# Editing a nanobody against Mini-ribonuclease 3

The target is bacterial Mini-ribonuclease 3: MEKEVDVALMSPLSLAYLGDALLEIYVRERVVMSGPYRIDVLHKKAVAYVNAYTQGQFYNRIEDRLTEEEVDVLKRGRNQKKKIPRNADMNAYRKSTGVEALFGYLYLMKREERLKELLSDFFRMVEGS

The starting binder is a nanobody, numbered sequentially along its chain: QVQLVESGGGLVRTGGSLRLSCAASGSISYGDLRKWYRQAPGLQREWIATILGKNIAHYASSVEGRFTGSRENEETVYLYLNNLEPEDTAVYYCEVYEIFDKKSYWGQGTQVTVSS

A model of the two together, with the target as the first chain:
Amino acid sequence: MEKEVDVALMSPLSLAYLGDALLEIYVRERVVMSGPYRIDVLHKKAVAYVNAYTQGQFYNRIEDRLTEEEVDVLKRGRNQKKKIPRNADMNAYRKSTGVEALFGYLYLMKREERLKELLSDFFRMVEGS
Amino acid sequence: QVQLVESGGGLVRTGGSLRLSCAASGSISYGDLRKWYRQAPGLQREWIATILGKNIAHYASSVEGRFTGSRENEETVYLYLNNLEPEDTAVYYCEVYEIFDKKSYWGQGTQVTVSS
């Protein structure tokens, strides 16, 4: 009998590594699909979503609306000790790592509807609705 | 499945204004993109706007400054057509692009006719 991968035992940094790529591809899809723009314009639009400050704000937006399981992943990602870029806001960077870990976790847990829900809320926050 | 109904088209004189509505039903979310297109007789369908937030949208250069998009909620978006010209005469279509399924849904369109 084949065992499923135990995502709960994975390093939060590994989850955040995956979640960073996942968030990037959904953001790029959104900006690419939003209009026939040149690549330099697409890049500028995408940067408005995929930055530590914005992801840190999303952390604050969702923290009290998550399940206990999701909060645990979010906080484990935030609490990871890693090298922070020079001149970076430490708190925003740590919070962004938590968000990325949560996205990576939900992806590997195959919770597609929950992932869609949180991505939609993320887009709503950035886009000011 | 998503169903879309456009409304608000009609006949208007040059310089006039109209409000188009696009109402979606079925399985939709904010994360799905809502776009407006138009198709004039003998021409290909043209993207004109992508509706994001309540008052946030992207526009084709041909309509920027004259058309304004807005969102009422997840189901319903509007396109305000101002300072209409005869060249704006077209069938106006609404699209939903579902991000996870990579599928587009379209309405039947609403006719806008601008007379001189």
């Amino acid at each position: 009998m084949e065992k499923e991968v135990d995502v709960a035992l994975m390093s939060p940094l590994s989850l955040a590594y995956l979640g960073d790529a996942l968030l990037e591809i959904y953001v790029r899809e959104r900006v690419v699909m939003s209009g026939p723009y040149r690549i330099d314009v697409l890049h500028k639009k995408a940067v408005a979503y995929v930055n530590a400050y914005t992801q840190g704000q999303f952390y604050n937006r969702i923290e009290d609306r998550l399940t206990e399981e999701e909060v645990d992943v979010l906080k484990r990602g935030r609490n990871q000790k890693k090298k922070i870029p020079r001149n970076a806001d430490m708190n925003a960077y740590r919070k962004s790592t938590g968000v990325e870990a949560l996205f990576g976790y939900l992806y590997l847990m195959k919770r597609e509807e929950r992932l869609k829900e949180l991505l939609s809320d993320f887009f709503r926050m950035v886009e000011g609705s | 499945q998503v169903q879309l109904v456009e409304s608000g088209g009609g006949l208007v004189r040059t310089g006039g204004s109209l409000r188009l509505s696009c109402a979606a039903s079925g399985s939709i979310s904010y994360g799905d993109l809502r776009k407006w297109y138009r198709q004039a007789p003998g021409l290909q369908r043209e993207w004109i706007a992508t509706i994001l937030g309540k008052n946030i949208a992207h526009y084709a250069s041909s309509v920027e400054g004259r058309f304004t998009g807005s969102r009422e909620n997840e189901e319903t978006v509007y396109l305000y057509l101002n300072n209409l010209e005869p060249e704006d005469t077209a069938v106006y279509y609404c699209e939903v692009y579902e991000i996870f399924d990579k599928k587009s849904y379209w309405g039947q369109g609403t006719q806008v006719t601008v007379s001189s």

All structures and effects on binding described here come from a prediction model, not from laboratory measurements.

## CDR2 beside target Ser34 and Glu127

Trial 1 makes the edit Leu52→Tyr, and predicted affinity rises relative to the starting binder. The leucine rests against target Glu127. Tyrosine keeps that contact and adds a hydrogen bond to target Ser34, so the gain may come from combining a packing surface with a polar tip. Nearby, binder Leu33 now meets target Ser34 and binder Ile56 meets target Gly128, while binder His58 leaves target Tyr37. This variant becomes the working design.

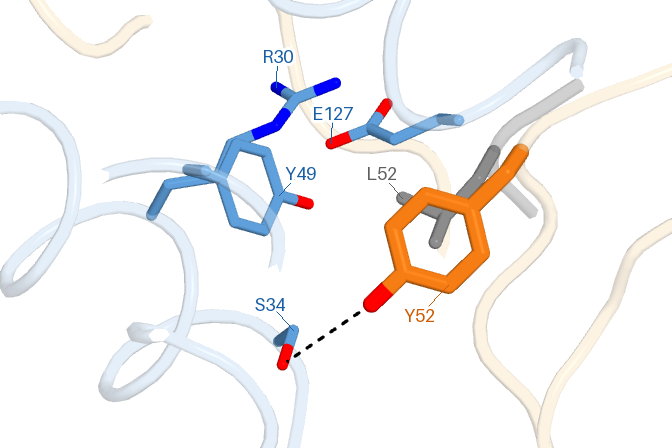
Leu52→Tyr, with the old side chain in gray, the new one in orange, and target Arg30, Ser34, Tyr49 and Glu127 in blue. The close-ups each come from a single predicted structure, whose polar contacts are dashed; only those that persist from model to model count as bonds in the text.

In trial 2 the binder undergoes Tyr52→Trp, and the complex is expected to form less readily. Tryptophan touches target Arg30, Ser34 and Glu127 but gives up the hydrogen bond to Ser34. This suggests that the bond is worth more here than a broader ring. Tyr52 stays.

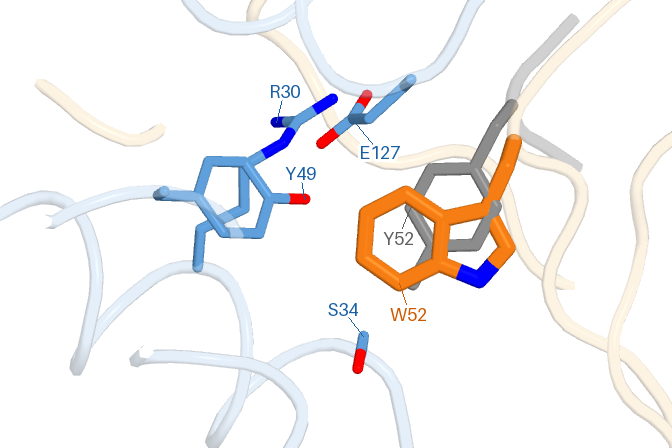
Tyr52→Trp beside target Arg30, Ser34, Tyr49 and Glu127.

## Around the target helix ending at Ser34

Trial 3, Leu33→Trp in CDR1, destabilizes the modelled complex. The leucine lies against target Arg30, Met33 and Ser34. Tryptophan loses Met33 and reaches target Tyr49 and Glu127 instead. Although some contacts form elsewhere, binder Tyr30 loses its hydrogen bond to target Glu127, and binder Trp47 and Thr50 lose packing. The large ring seems to fit at its neighbours' expense, and the edit is dropped.

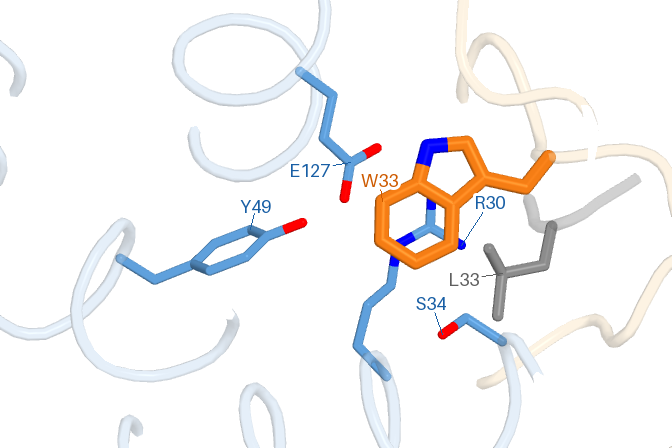
Leu33→Trp, with the old binder laid onto the new pose, near target Arg30, Ser34, Tyr49 and Glu127.

Under Leu33→Ile, trial 4, the interface is predicted to become much weaker. Isoleucine touches the same target residues as leucine, so its own contacts do not explain the drop. Branching closer to the backbone may shift the loop: binder Tyr30 again loses its hydrogen bond, and binder Trp47 and Ile56 part from target Gly35 and Gly128, respectively. Leu33 is kept.

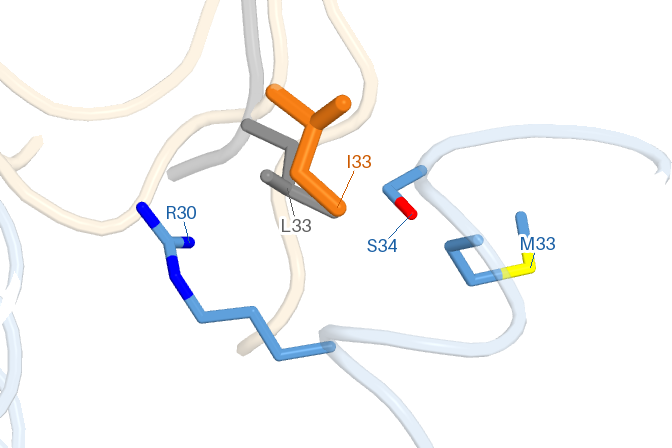
Leu33→Ile against target Arg30, Met33 and Ser34.

For trial 5, Thr50→Asn/Tyr97→Asp, computed affinity falls far below that of the working design. In CDR2, Thr50 had hydrogen-bonded to the backbone of target Ser34. In CDR3, Tyr97 had bonded to target Glu29 and rested on it and Met33. The variant cannot be placed reliably, so its contacts are unknown. An aspartate could repel target Glu29, but either edit might be responsible, and neither is kept.

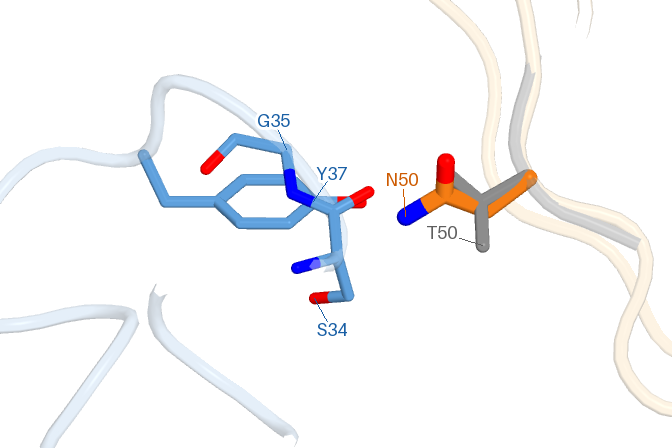
Thr50→Asn, with the variant laid onto the earlier design's pose, near target Ser34, Gly35 and Tyr37.

With Leu33→Glu in trial 6, the complex is expected to form far less readily. Again, no dependable arrangement emerges. Target Arg30 might look like a partner for an acid, but leucine also covers the nonpolar side chain of target Met33, and burying a charge there is probably costly. The working design is unchanged.

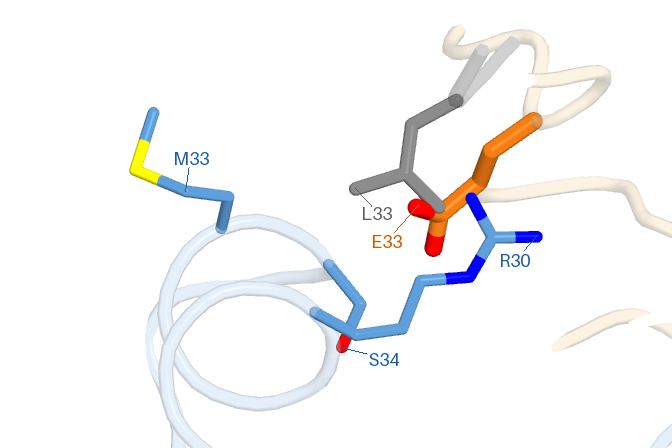
Leu33→Glu, with the variant laid onto the earlier design's pose, near target Arg30, Met33 and Ser34.

## CDR2 facing target Tyr37 and Lys45

Trial 7, His58→Tyr, is predicted to destabilize the complex. Histidine hydrogen-bonds to target Lys45. Tyrosine also makes that bond and adds packing against target Tyr37 and Lys45. These contacts do not account for the loss, a reminder that touching more of the target need not improve a design. His58 remains.

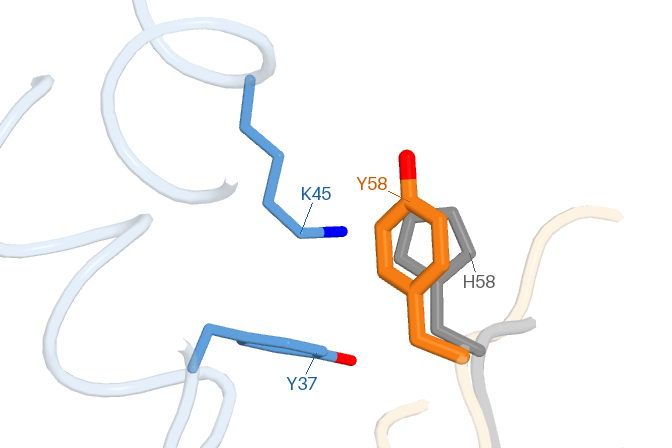
His58→Tyr beside target Tyr37 and Lys45.

## CDR3 and CDR1 across the target's helices

Under Ile99→Phe in CDR3, trial 8, the modelled interface becomes stronger. Isoleucine contacts target Tyr26, Glu29 and Phe123, and phenylalanine keeps these while reaching target Arg30. Its flat ring plausibly fills the space between the helices better, lying against aromatic rings and the carbon stems of charged side chains. Binder Leu33 stops touching target Ser34, and binder Lys102 loses packing against target Glu29 but keeps their salt bridge. Phe99 joins Tyr52 in the working design.

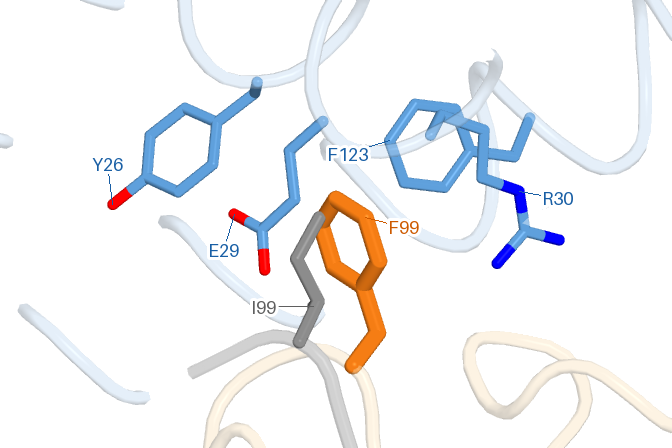
Ile99→Phe among target Tyr26, Glu29, Arg30 and Phe123.

Trial 9 repeats Leu33→Trp on this new background, and predicted affinity falls sharply. This time tryptophan keeps leucine's contacts with target Arg30 and Met33 and adds Ser34. However, binder Tyr30 separates from target Glu127, and binder Trp47 from target Gly35. As before, disturbed neighbours are a likely cause, and Leu33 stays.

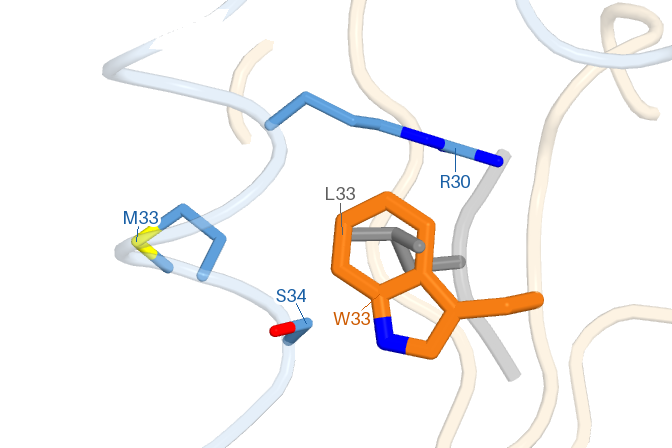
Leu33→Trp against target Arg30, Met33 and Ser34.

If the binder undergoes Tyr97→Lys/Phe99→Leu, as in trial 10, the complex is predicted to form much less readily. Lysine still touches target Met33 but lacks tyrosine's hydrogen bond to target Glu29, and no salt bridge replaces it. Leucine keeps target Phe123 but trades Tyr26, Glu29 and Arg30 for Lys116 and Leu119. CDR3 appears to lose much of its hold on one helix, though the edits' effects cannot be separated. Both are discarded.

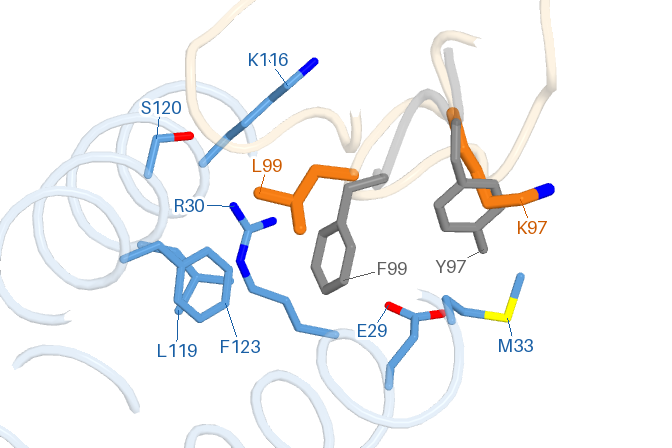
Tyr97→Lys/Phe99→Leu, with target Glu29, Arg30, Met33, Lys116, Leu119 and Phe123.

Trial 11, Phe100→Tyr in CDR3, makes the computed complex less stable. Phenylalanine sits against target Tyr26, Lys116 and Leu119. Tyrosine gains hydrogen bonds with target Lys116 and the backbone of Glu117 but leaves Tyr26 and Leu119. Binder Phe99 also loses target Tyr26. The hydroxyl may draw the ring away from a nonpolar patch that suits it better, and Phe100 is retained.

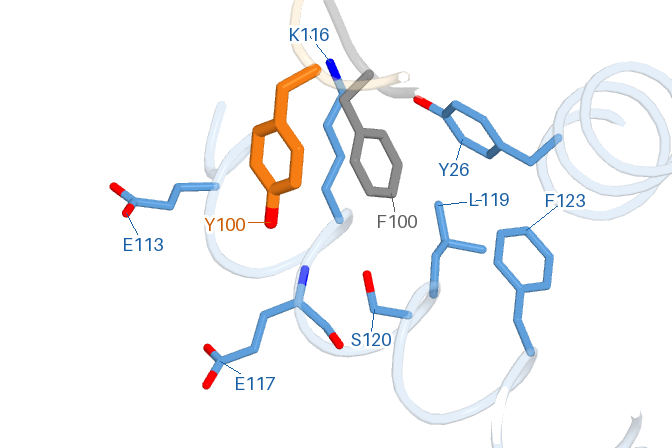
Phe100→Tyr, with target residues including Tyr26, Lys116, Glu117 and Leu119.

## The flanks near target Tyr37 and Glu127

Trial 12 returns to His58→Tyr, now with Phe99 present, and the predicted interface becomes much weaker. The ring lies against target Ser34, Tyr37 and Lys45, but the hydrogen bond to Lys45 is gone. That may deepen the loss, though it cannot be the whole explanation, since tyrosine also fared worse in trial 7 with the bond intact. The edit is set aside.

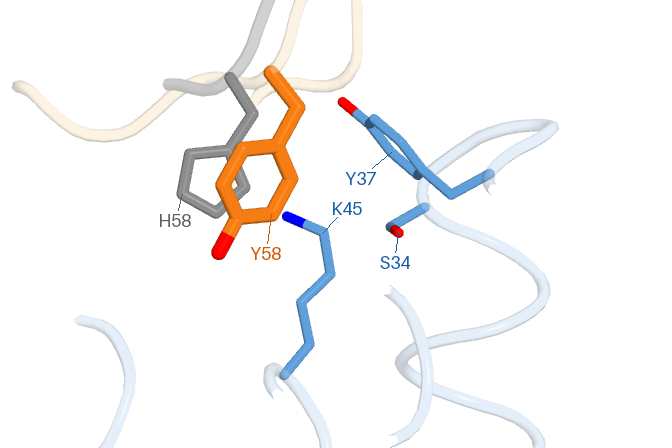
His58→Tyr beside target Ser34, Tyr37 and Lys45.

For the Gly53→Ala/Phe99→Tyr variant of trial 13, expected affinity drops steeply. In CDR2, Gly53 has no consistent target contact, and alanine only grazes target Glu127 and Gly128. Binder Tyr99 keeps target Glu29 and Arg30 and gains Met33, but leaves the aromatic Tyr26 and Phe123. Binder Tyr30 also loses target Arg124 and Glu127. Either the added methyl or the added hydroxyl could be unsettling the fit, and neither is carried forward.

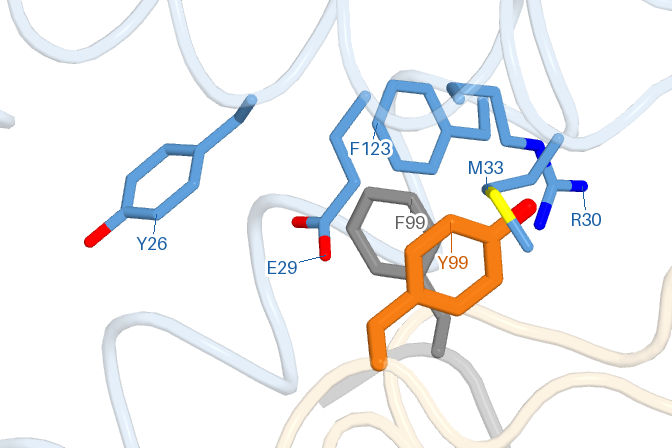
Phe99→Tyr among target Tyr26, Glu29, Arg30, Met33 and Phe123.

Trial 14, Tyr30→Phe/Leu33→Phe in CDR1, greatly destabilizes the modelled complex. Binder Tyr30 lies against target Phe123, Arg124 and Glu127 and hydrogen-bonds to the last, whereas phenylalanine keeps only Arg124. Binder Phe33 adds target Ser34 to leucine's contacts, while binder Trp47 loses target Gly35. The missing hydroxyl may matter, but other replacements of Leu33 have done harm alone. Both edits are dropped.

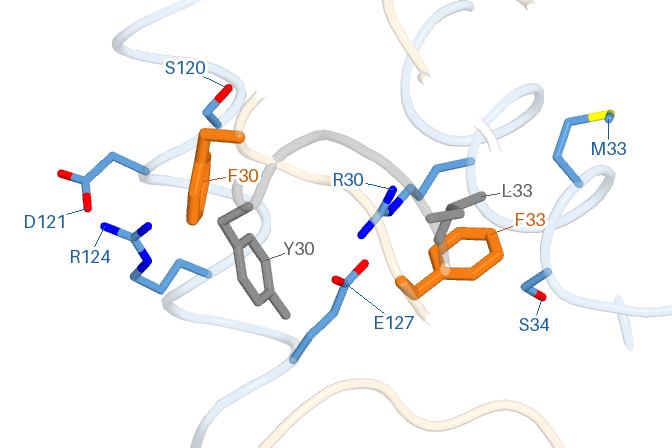
Tyr30→Phe/Leu33→Phe, with target residues including Arg30, Met33, Ser34, Arg124 and Glu127.

Under His58→Asp/Lys102→Arg, trial 15, the interface is predicted to become stronger. Where histidine made a hydrogen bond to target Lys45, aspartate forms a salt bridge, and it also touches and hydrogen-bonds to target Tyr37. In CDR3, arginine preserves lysine's salt bridge with target Glu29, although binder Tyr97 loses its hydrogen bond to that residue. The new contacts suggest that a short acid suits position 58, but neither edit is tested alone. Both enter the working design.

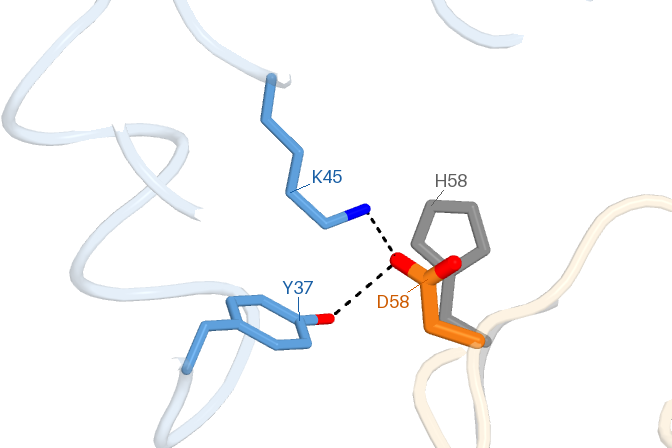
His58→Asp beside target Tyr37 and Lys45.

## The whole interface

The best design carries Leu52→Tyr/His58→Asp/Ile99→Phe/Lys102→Arg. It is predicted to bind far better than the starting nanobody, and its interface is modelled with confidence.

Its sequence is: QVQLVESGGGLVRTGGSLRLSCAASGSISYGDLRKWYRQAPGLQREWIATIYGKNIADYASSVEGRFTGSRENEETVYLYLNNLEPEDTAVYYCEVYEFFDRKSYWGQGTQVTVSS

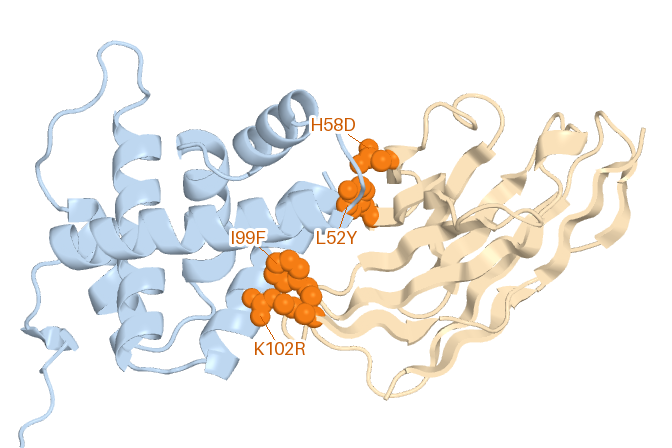
The final complex, with the target in pale blue, the binder in pale orange, and side chains that differ from the start as orange spheres.

Against this target, the predictions favor a closely fitted nonpolar centre. Binder Leu33 covers target Arg30 and Met33, and every variant with an aromatic, differently branched or charged residue there fares worse. In CDR3 they favor phenylalanine at 99, against target Glu29, Arg30 and Phe123, and at 100, against target Tyr26, Lys116 and Leu119.

Around that centre, they favor matched polar partners: tyrosine at binder position 52 to bond with target Ser34 and, as a pair, aspartate at 58 facing target Tyr37 and Lys45 with arginine at 102 facing target Glu29.

Binder Thr50 on target Ser34, Tyr97 on target Met33, and Tyr30, which ends up against target Ser120, seem worth keeping, though each is changed only alongside another edit. The binder's Gly31, Lys35, Trp47 and Glu74 also contact the target, but their preferences are untested.

The predictions argue against tryptophan at binder position 52, tyrosine at 58 or 100, and replacing Leu33. They tend to favor edits that add a well-matched contact while preserving the packing across the target's helices.